Mutating a minibinder against CyaY

The target is the iron-sulfur cluster assembly protein CyaY from Sutterella.

Target sequence: MDKDTEFLTMAEAEMASLENWLEEAGDDFDCSRSGNVLTIELDSGEQVVVNIQTPMHEIWCASRFGGHHFSWREGAWRDSRTDRTLEDMIAEALRKLGGRI

Starting minibinder: RVRVESDDLRLVDFREYDTEEFGRDYTVYGFAFYTTNNRILFITVIVRGDDVVEVETNTNATVEVEFDDDDDTLIFRIDLDGDGDFDTVIIVLN

Here is the predicted structure of the unmutated complex.
């Protein structure tokens, strides 16, 4: 299995896991998936957007507070700067936007 | 180093990544913008030499891209809501 196929397999599993987690986390958020993009929208219209970046072998997460890049490392998708996991940083961004999670 | 000139879009993330496919070098530019409508716009641009070969977005926005190789500048014209009203974003890559 080449590196791109391996990455996409793992990234798709993560996106599916994120969708399930967010669906169970509460009613504050509308999640929608289109291709490589997961969009999480609050009632205010503010968004956290998660995007698969295949050429870089990364998953990106962005909100008005900034963007972060995640690679598979040490058993999790981890931020390149802080070692925090993708799920933790999505939760932080949503809380900063006023969501309950 | 990236400098962005825009009235309506704020850069919240940027990544430049050099890669190779089939013996040819590519540069991938990734952008995340925060819009006046409280939304996030991703734009991914793939450049080979001085040619833009791919542009992707996470929305239905129309994005036209020009790469000025001499000045290391990307010029985006973006119609965020499809009403024919384009915003110009100038991105200086050096």
């Amino acid at each position: 299995m080449d590196k791109d196929t391996e990455f996409l397999t793992m990234a798709e599993a993560e996106m599916a896991s994120l969708e399930n987690w967010l669906e169970e986390a509460g009613d504050d958020f509308d999640c929608s998936r289109s291709g490589n993009v997961l969009t999480i929208e609050l009632d205010s219209g503010e968004q956290v957007v998660v995007n698969i970046q295949t050429p870089m072998h990364e998953i990106w997460c962005a909100s008005r507070f900034g963007g972060h890049h995640f690679s598979w490392r040490e058993g999790a998708w981890r931020d390149s700067r802080t070692d925090r996991t993708l799920e933790d940083m999505i939760a932080e961004a949503l809380r900063k936007l006023g969501g309950r999670i | 180093r990236v400098r962005v000139e825009s009235d309506d879009l704020r850069l919240v993330d940027f990544r430049e990544y050099d890669t190779e496919e089939f013996g040819r070098d590519y540069t991938v530019y990734g952008f995340a913008f925060y819009t006046t409508n409280n939304r996030i716009l991703f734009i991914t641009v793939i450049v080979r030499g001085d040619d833009v070969v791919e542009v992707e977005t996470n929305t239905n926005a129309t994005v036209e891209v020009e790469f000025d190789d001499d000045d290391d500048t990307l010029i985006f014209r973006i119609d965020l809501d499809g009403d024919g009203d384009f915003d110009t974003v100038i991105i200086v890559l050096n």

All structures and outcomes here are computed predictions, with no laboratory measurement behind them.

Round 1: what does D13Q do on the binder's second strand?

Prediction: It ranks worse, and the starting design remains the running best. The binder's Asp13 lies against the target's Trp60, Gly67 and His69 and hydrogen bonds to that histidine. Of these partners, glutamine keeps only Gly67, bonding instead to the backbone of the target's His68. A short, acidic side chain seems to fit beside His69 better than a longer, neutral one.

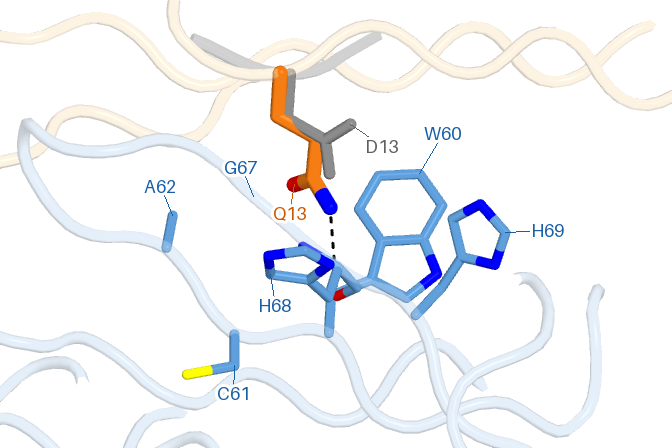
D13Q near the target's Trp60, Gly67, His68 and His69, with the old side chain in gray, the new one in orange and target residues in blue. Each close-up shows one of several predicted models, with close polar atoms joined by dashes; some don't hold up in repeat predictions, and the text doesn't count them.

Round 2: how does E64R, a charge reversal on the binder's sixth strand, fare?

Prediction: The ranking is about the same, so the mutation is left behind. Neither glutamate nor arginine makes lasting contact with CyaY here, which probably explains why the charge matters so little.

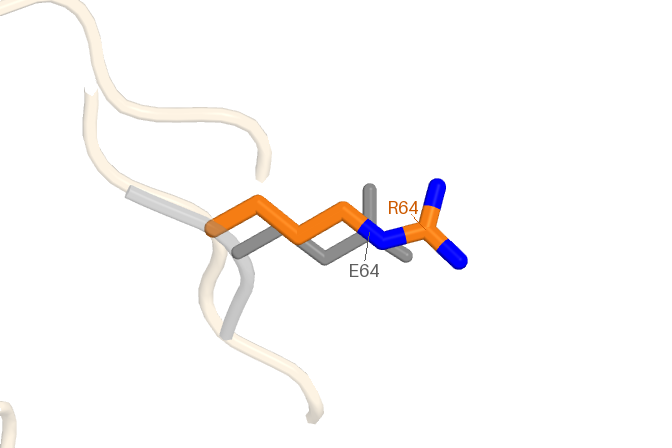
E64R on the binder, with no target residue close enough to be drawn.

Round 3: what comes of combining R10D/N38D/N58F?

Prediction: The combination is expected to hurt and is dropped. The binder's Arg10, on the second strand, hydrogen bonds to the backbone of the target's Arg64, whereas aspartate finds no regular partner. On the fourth strand, the new Asp38 puts a negative charge beside the target's Glu46, which also loses its hydrogen bond and packing with the binder's Tyr34. In a binder loop, Phe58 extends the asparagine's contact with the target's Val37 to Asn36 and Asn51. Lost bonds and repulsion plausibly outweigh that extra surface, but no single mutation can be blamed.

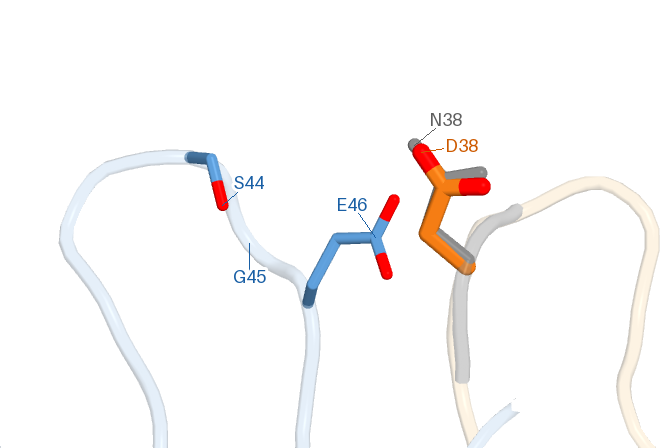
N38D beside the target's Ser44, Gly45 and Glu46.

Round 4: what happens with Y17M on the second strand?

Prediction: It comes out roughly level, and Tyr17 stays in the binder. The tyrosine rests on Pro55 and Met56 in a target helix, while methionine reaches only Met56. The binder's Arg15 gains packing against the target's Glu58 but loses its hydrogen bond to His69, and the binder's Val12 leaves the target's Gly66. The aromatic ring appears dispensable.

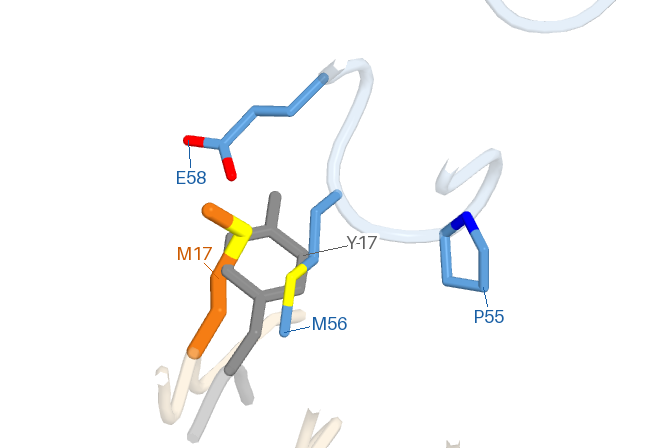
Y17M beside the target's Pro55, Met56 and Glu58.

Round 5: where does N38Q/I40H/T44I, all on the fourth strand, leave the design?

Prediction: It ranks far worse and is discarded. In the running best, the binder's Asn38 touches the target's Glu46, and the binder's Thr44 hydrogen bonds to the target's Gln53. Between them, Ile40 makes a backbone hydrogen bond to the target's Gln47 and nestles against its Val49, Ala62 and Ser63. The variant cannot be placed reliably on CyaY, so its contacts are unknown. A polar ring in the isoleucine's largely nonpolar seat is one suspect, though this round cannot separate the mutations.

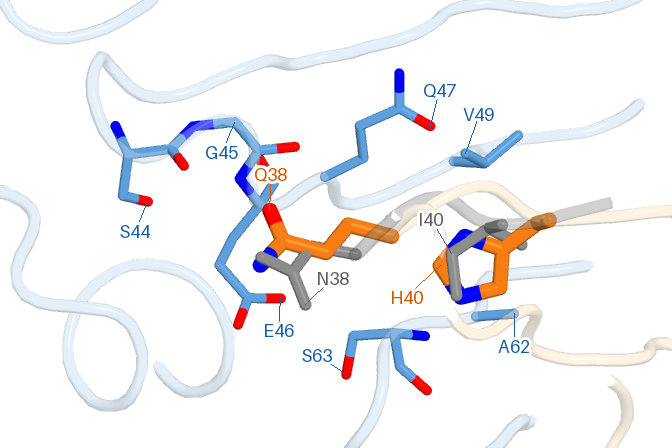
N38Q/I40H with the target's Glu46, Gln47, Val49, Ala62 and Ser63.

Round 6: what is the effect of F42M on the fourth strand?

Prediction: It ranks better and becomes the running best. The binder's Phe42 sits against the target's Val49, Asn51, Trp60 and Ala62, and methionine keeps all but Ala62. The binder's Ile40 gains packing against the target's Gln47, while its Val12, Asp13 and Arg15 lose touch with the target's Gly66, Trp60 and Met56, respectively. The contacts alone do not explain the gain. Perhaps a flexible hydrophobic chain settles onto the target's sheet more easily than a rigid ring.

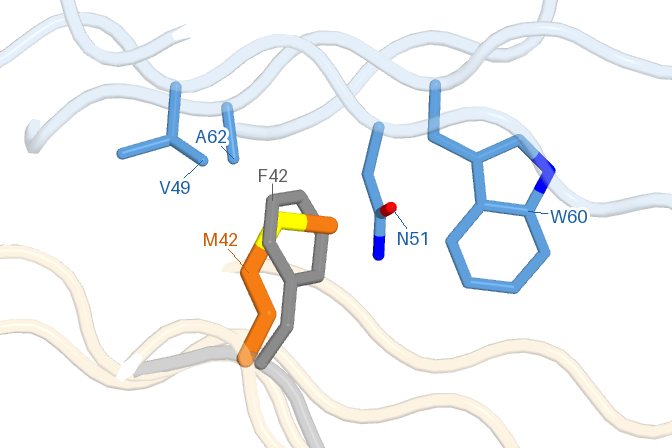
F42M among the target's Val49, Asn51, Trp60 and Ala62.

Round 7: with Met42 now in the binder, what does N38K do?

Prediction: It makes little difference and is not kept. Lysine leans on the target's Glu46 as asparagine does, without forming the salt bridge their opposite charges might suggest. Farther away, hydrogen bonds appear from the binder's Asp13 to the target's Trp60 and from the binder's Tyr17 to the target's Glu58 and His69, while the binder's Arg15 leaves Trp60. Extra hydrogen bonds in a model need not mean a better design.

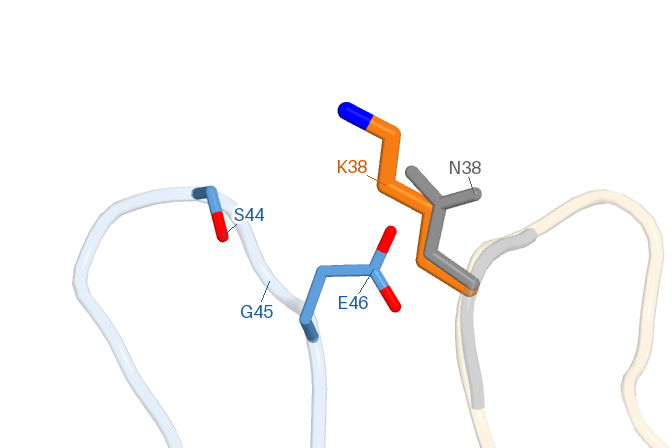
N38K beside the target's Ser44, Gly45 and Glu46.

Round 8: how does the design respond to R15L/R39G/I40D?

Prediction: These mutations are expected to hurt badly, and the running best stands. The binder's Arg15 and Arg39 form salt bridges with the target's Glu58 and Glu41, respectively, which neither leucine nor glycine can do. Aspartate also brings a charge to where the binder's Ile40 covers the target's Val49 and Ala62. No trustworthy arrangement of the complex emerges, and any of these changes could be responsible.

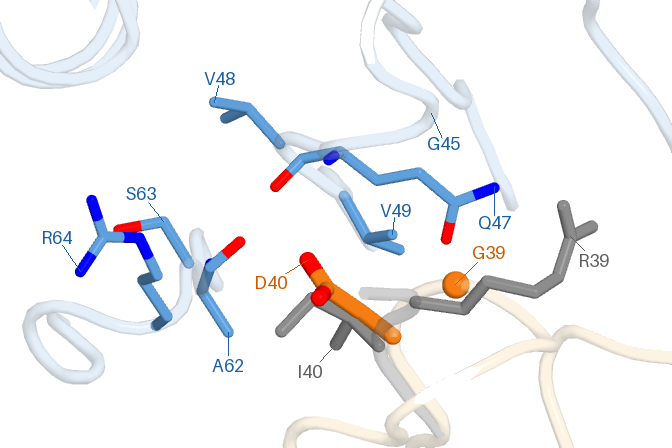
R39G/I40D, with the variant laid onto the earlier design's pose, near the target's Gln47, Val49, Ala62 and Ser63.

Round 9: what about Y17K on the second strand?

Prediction: The design ranks about where it did, so tyrosine is retained. Lysine preserves the contact with the target's Met56 and adds a salt bridge to its Glu58. The binder's Arg15 and Phe22 also meet Met56, with Phe22 reaching the target's His57 too. An exposed salt bridge often gains little over contact with water, which may be the case here.

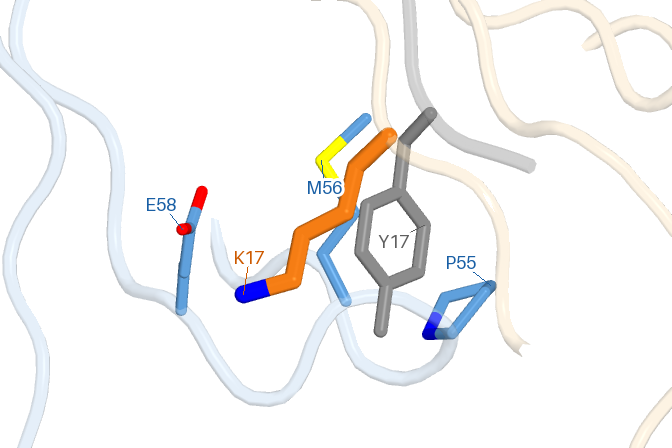
Y17K beside the target's Pro55, Met56 and Glu58.

Round 10: what follows from N38Q/I40E/M42L on the fourth strand?

Prediction: The variant ranks far worse and is set aside. The original binder residues span the target from Glu46 across Val49 to Trp60, and the modelled complex is too uncertain to show what their replacements touch. Burying a glutamate in place of the binder's Ile40 is a likely cost, although the other mutations may contribute.

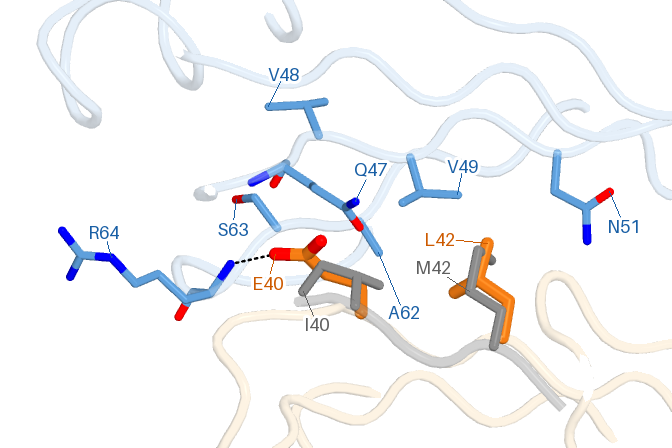
I40E/M42L with the target's Gln47, Val49, Asn51, Ala62 and Ser63.

Round 11: how does E21K, a charge reversal on the second strand, compare?

Prediction: It is essentially a tie, and the running best is unchanged. Neither the binder's Glu21 nor the lysine replacing it holds a consistent contact with the target, so there seems to be little to gain or lose.

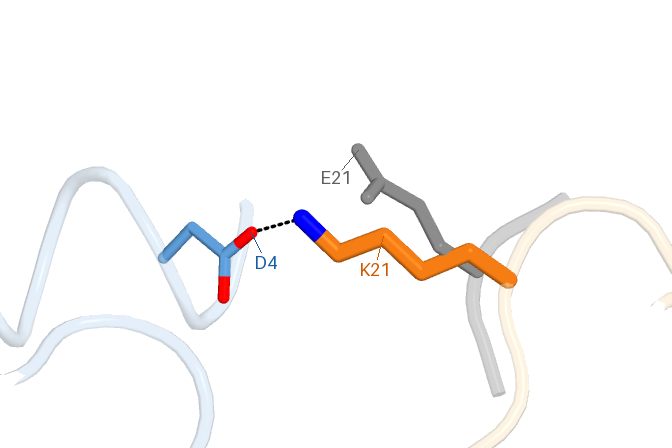
E21K with the target's Asp4.

Round 12: what does T19V/Y34E/N38K do across the second, third and fourth strands?

Prediction: The set is expected to help, and it joins F42M in the running best. The binder's Val19 just grazes the target's Pro55, where threonine has no regular contact. The binder's Glu34 stays against the target's Arg64 but gives up the tyrosine's hydrogen bond and packing with the target's Glu46, which the binder's residue 38 still touches as lysine. The target's Trp60 gains a hydrogen bond from the binder's Asp13 and contact with its Ala32, and the binder's Met42 reaches the target's Ala62. Meanwhile the binder's Arg15 loses its contact with Trp60 and its bond to the target's His69.

The new glutamate and lysine each sit by an opposite charge, so better charge matching is a reasonable guess, though no salt bridge appears. N38K alone is neutral in round 7, which suggests the gain needs at least one of its companions.

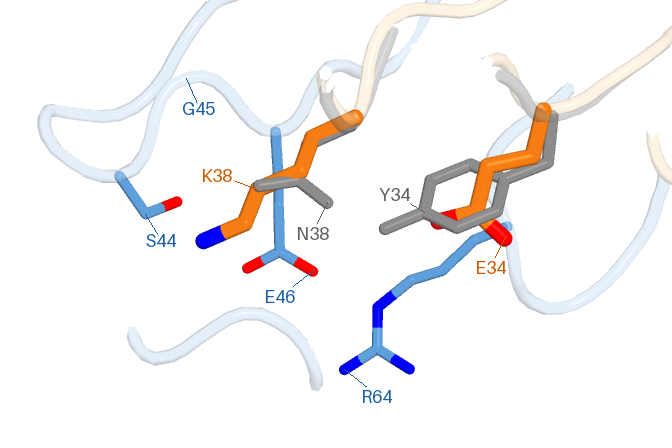
Y34E/N38K with the target's Ser44, Gly45, Glu46 and Arg64.

Round 13: what does I40H do on its own?

Prediction: It ranks far worse, so the binder keeps Ile40. Histidine retains the backbone hydrogen bond to the target's Gln47 and the contacts with its Val49 and Ser63, but stops packing against Gln47 and bonds to the backbone of the target's Arg64. The binder's Arg10, Val12 and Glu34 all lose their hold on that arginine, and Glu34 ends up near the like charge of the target's Glu46. The polar ring appears to unsettle its whole neighborhood, and it could account for much of the drop in round 5.

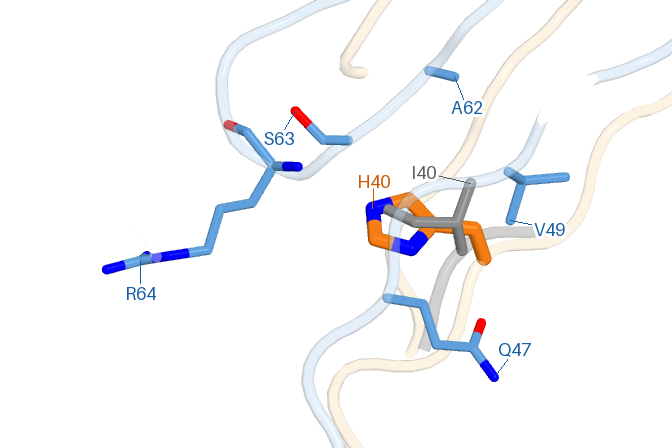
I40H among the target's Gln47, Val49, Ala62, Ser63 and Arg64.

Round 14: how does E21K/F31N/R39K turn out?

Prediction: The ranking hardly moves, and none of the mutations is carried forward. The binder's residue 21, previously unengaged, forms a salt bridge to the target's Asp4 as lysine. On the third strand, Asn31 only brushes the target's Trp60, as phenylalanine does. The binder's Lys39 keeps the arginine's contacts with the target's Glu41 and Gln47 and adds a hydrogen bond to the backbone of its Gly45. The binder's Tyr17 and Val19 also pick up the target's Glu58 and Met56, respectively. The contacts leave the lack of improvement unexplained.

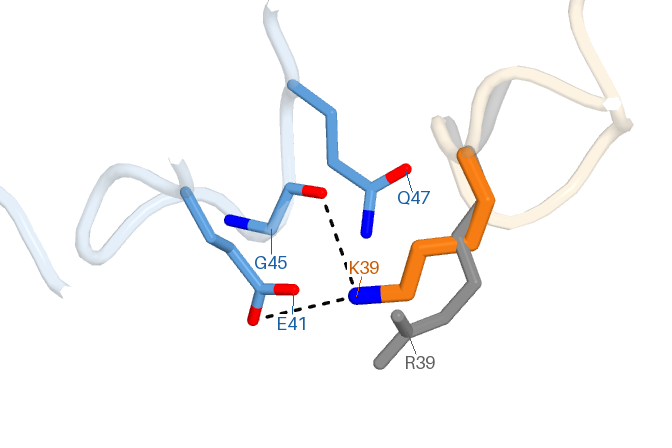
R39K, one of this round's mutations, with the target's Glu41, Gly45 and Gln47.

Round 15: what is the effect of R39K alone?

Prediction: It is expected neither to help nor to hurt, and arginine stays. Both side chains form the salt bridge to the target's Glu41 and lie along its Gln47. Lysine's added bond to the backbone of the target's Gly45 brings no evident benefit, so either positive residue seems to serve.

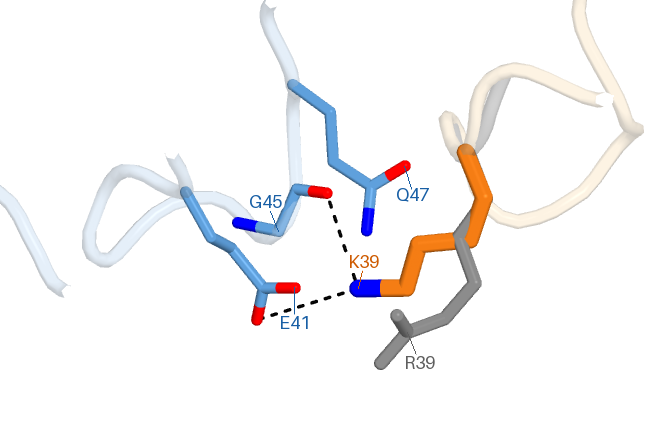
R39K beside the target's Glu41, Gly45 and Gln47.

Round 16: where does Y17K/F31N/R39K land?

Prediction: It ranks worse and is not adopted. The binder's Lys17 keeps the contact with the target's Met56 and adds a salt bridge to its Glu58, while the binder's Asn31 and Lys39 behave as in round 14. The target's Trp60 gains contact with the binder's Arg15 but loses the binder's Asp13 hydrogen bond and Ala32 packing, and the binder's Glu21 comes near the similarly charged Asp4 of the target. Those shifts may explain the decline. Each mutation has appeared in a neutral variant, so tolerance in one setting need not carry over to another.

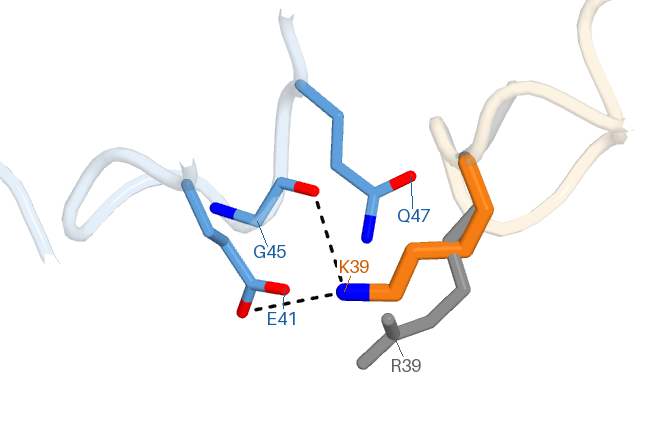
R39K from this combination, near the target's Glu41, Gly45 and Gln47.

The best design overall comes from round 12 and carries T19V/Y34E/N38K/F42M. It ranks better than the starting design, and its interface is predicted with confidence.

Final sequence: RVRVESDDLRLVDFREYDVEEFGRDYTVYGFAFETTNKRILMITVIVRGDDVVEVETNTNATVEVEFDDDDDTLIFRIDLDGDGDFDTVIIVLN

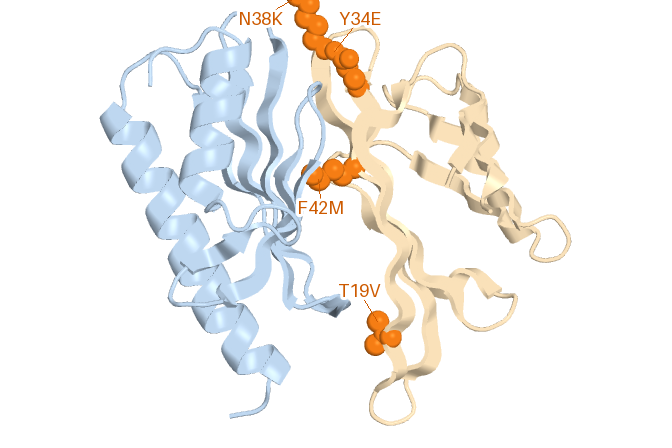
The whole final complex, with the target in pale blue, the binder in pale orange and the side chains that differ from the start as orange spheres.

For this target, the predictions favor a binder whose fourth strand lays hydrophobic side chains over CyaY's sheet around Val49. Isoleucine at binder position 40 is the clearest preference: every variant with histidine or an acid there ranks far worse, although only histidine is tested alone. At binder position 42, facing the target's Val49 and Trp60, methionine is favored over phenylalanine.

Around that center, the predictions favor a short aspartate at binder position 13, by the target's Trp60 and His69, and accept arginine or lysine at position 39, opposite the target's Glu41. The best design also keeps Arg15 by the target's Glu58 and Arg10 by the backbone of the target's Arg64, though neither is tested separately. The binder's Val19, Glu34 and Lys38 are favored as a group, while its positions 17, 21 and 64 tolerate the single changes tried. The things to avoid are polar or charged side chains at binder position 40, glutamine at 13, probably an acid at 38 next to the target's Glu46, and assuming that harmless mutations stay harmless together.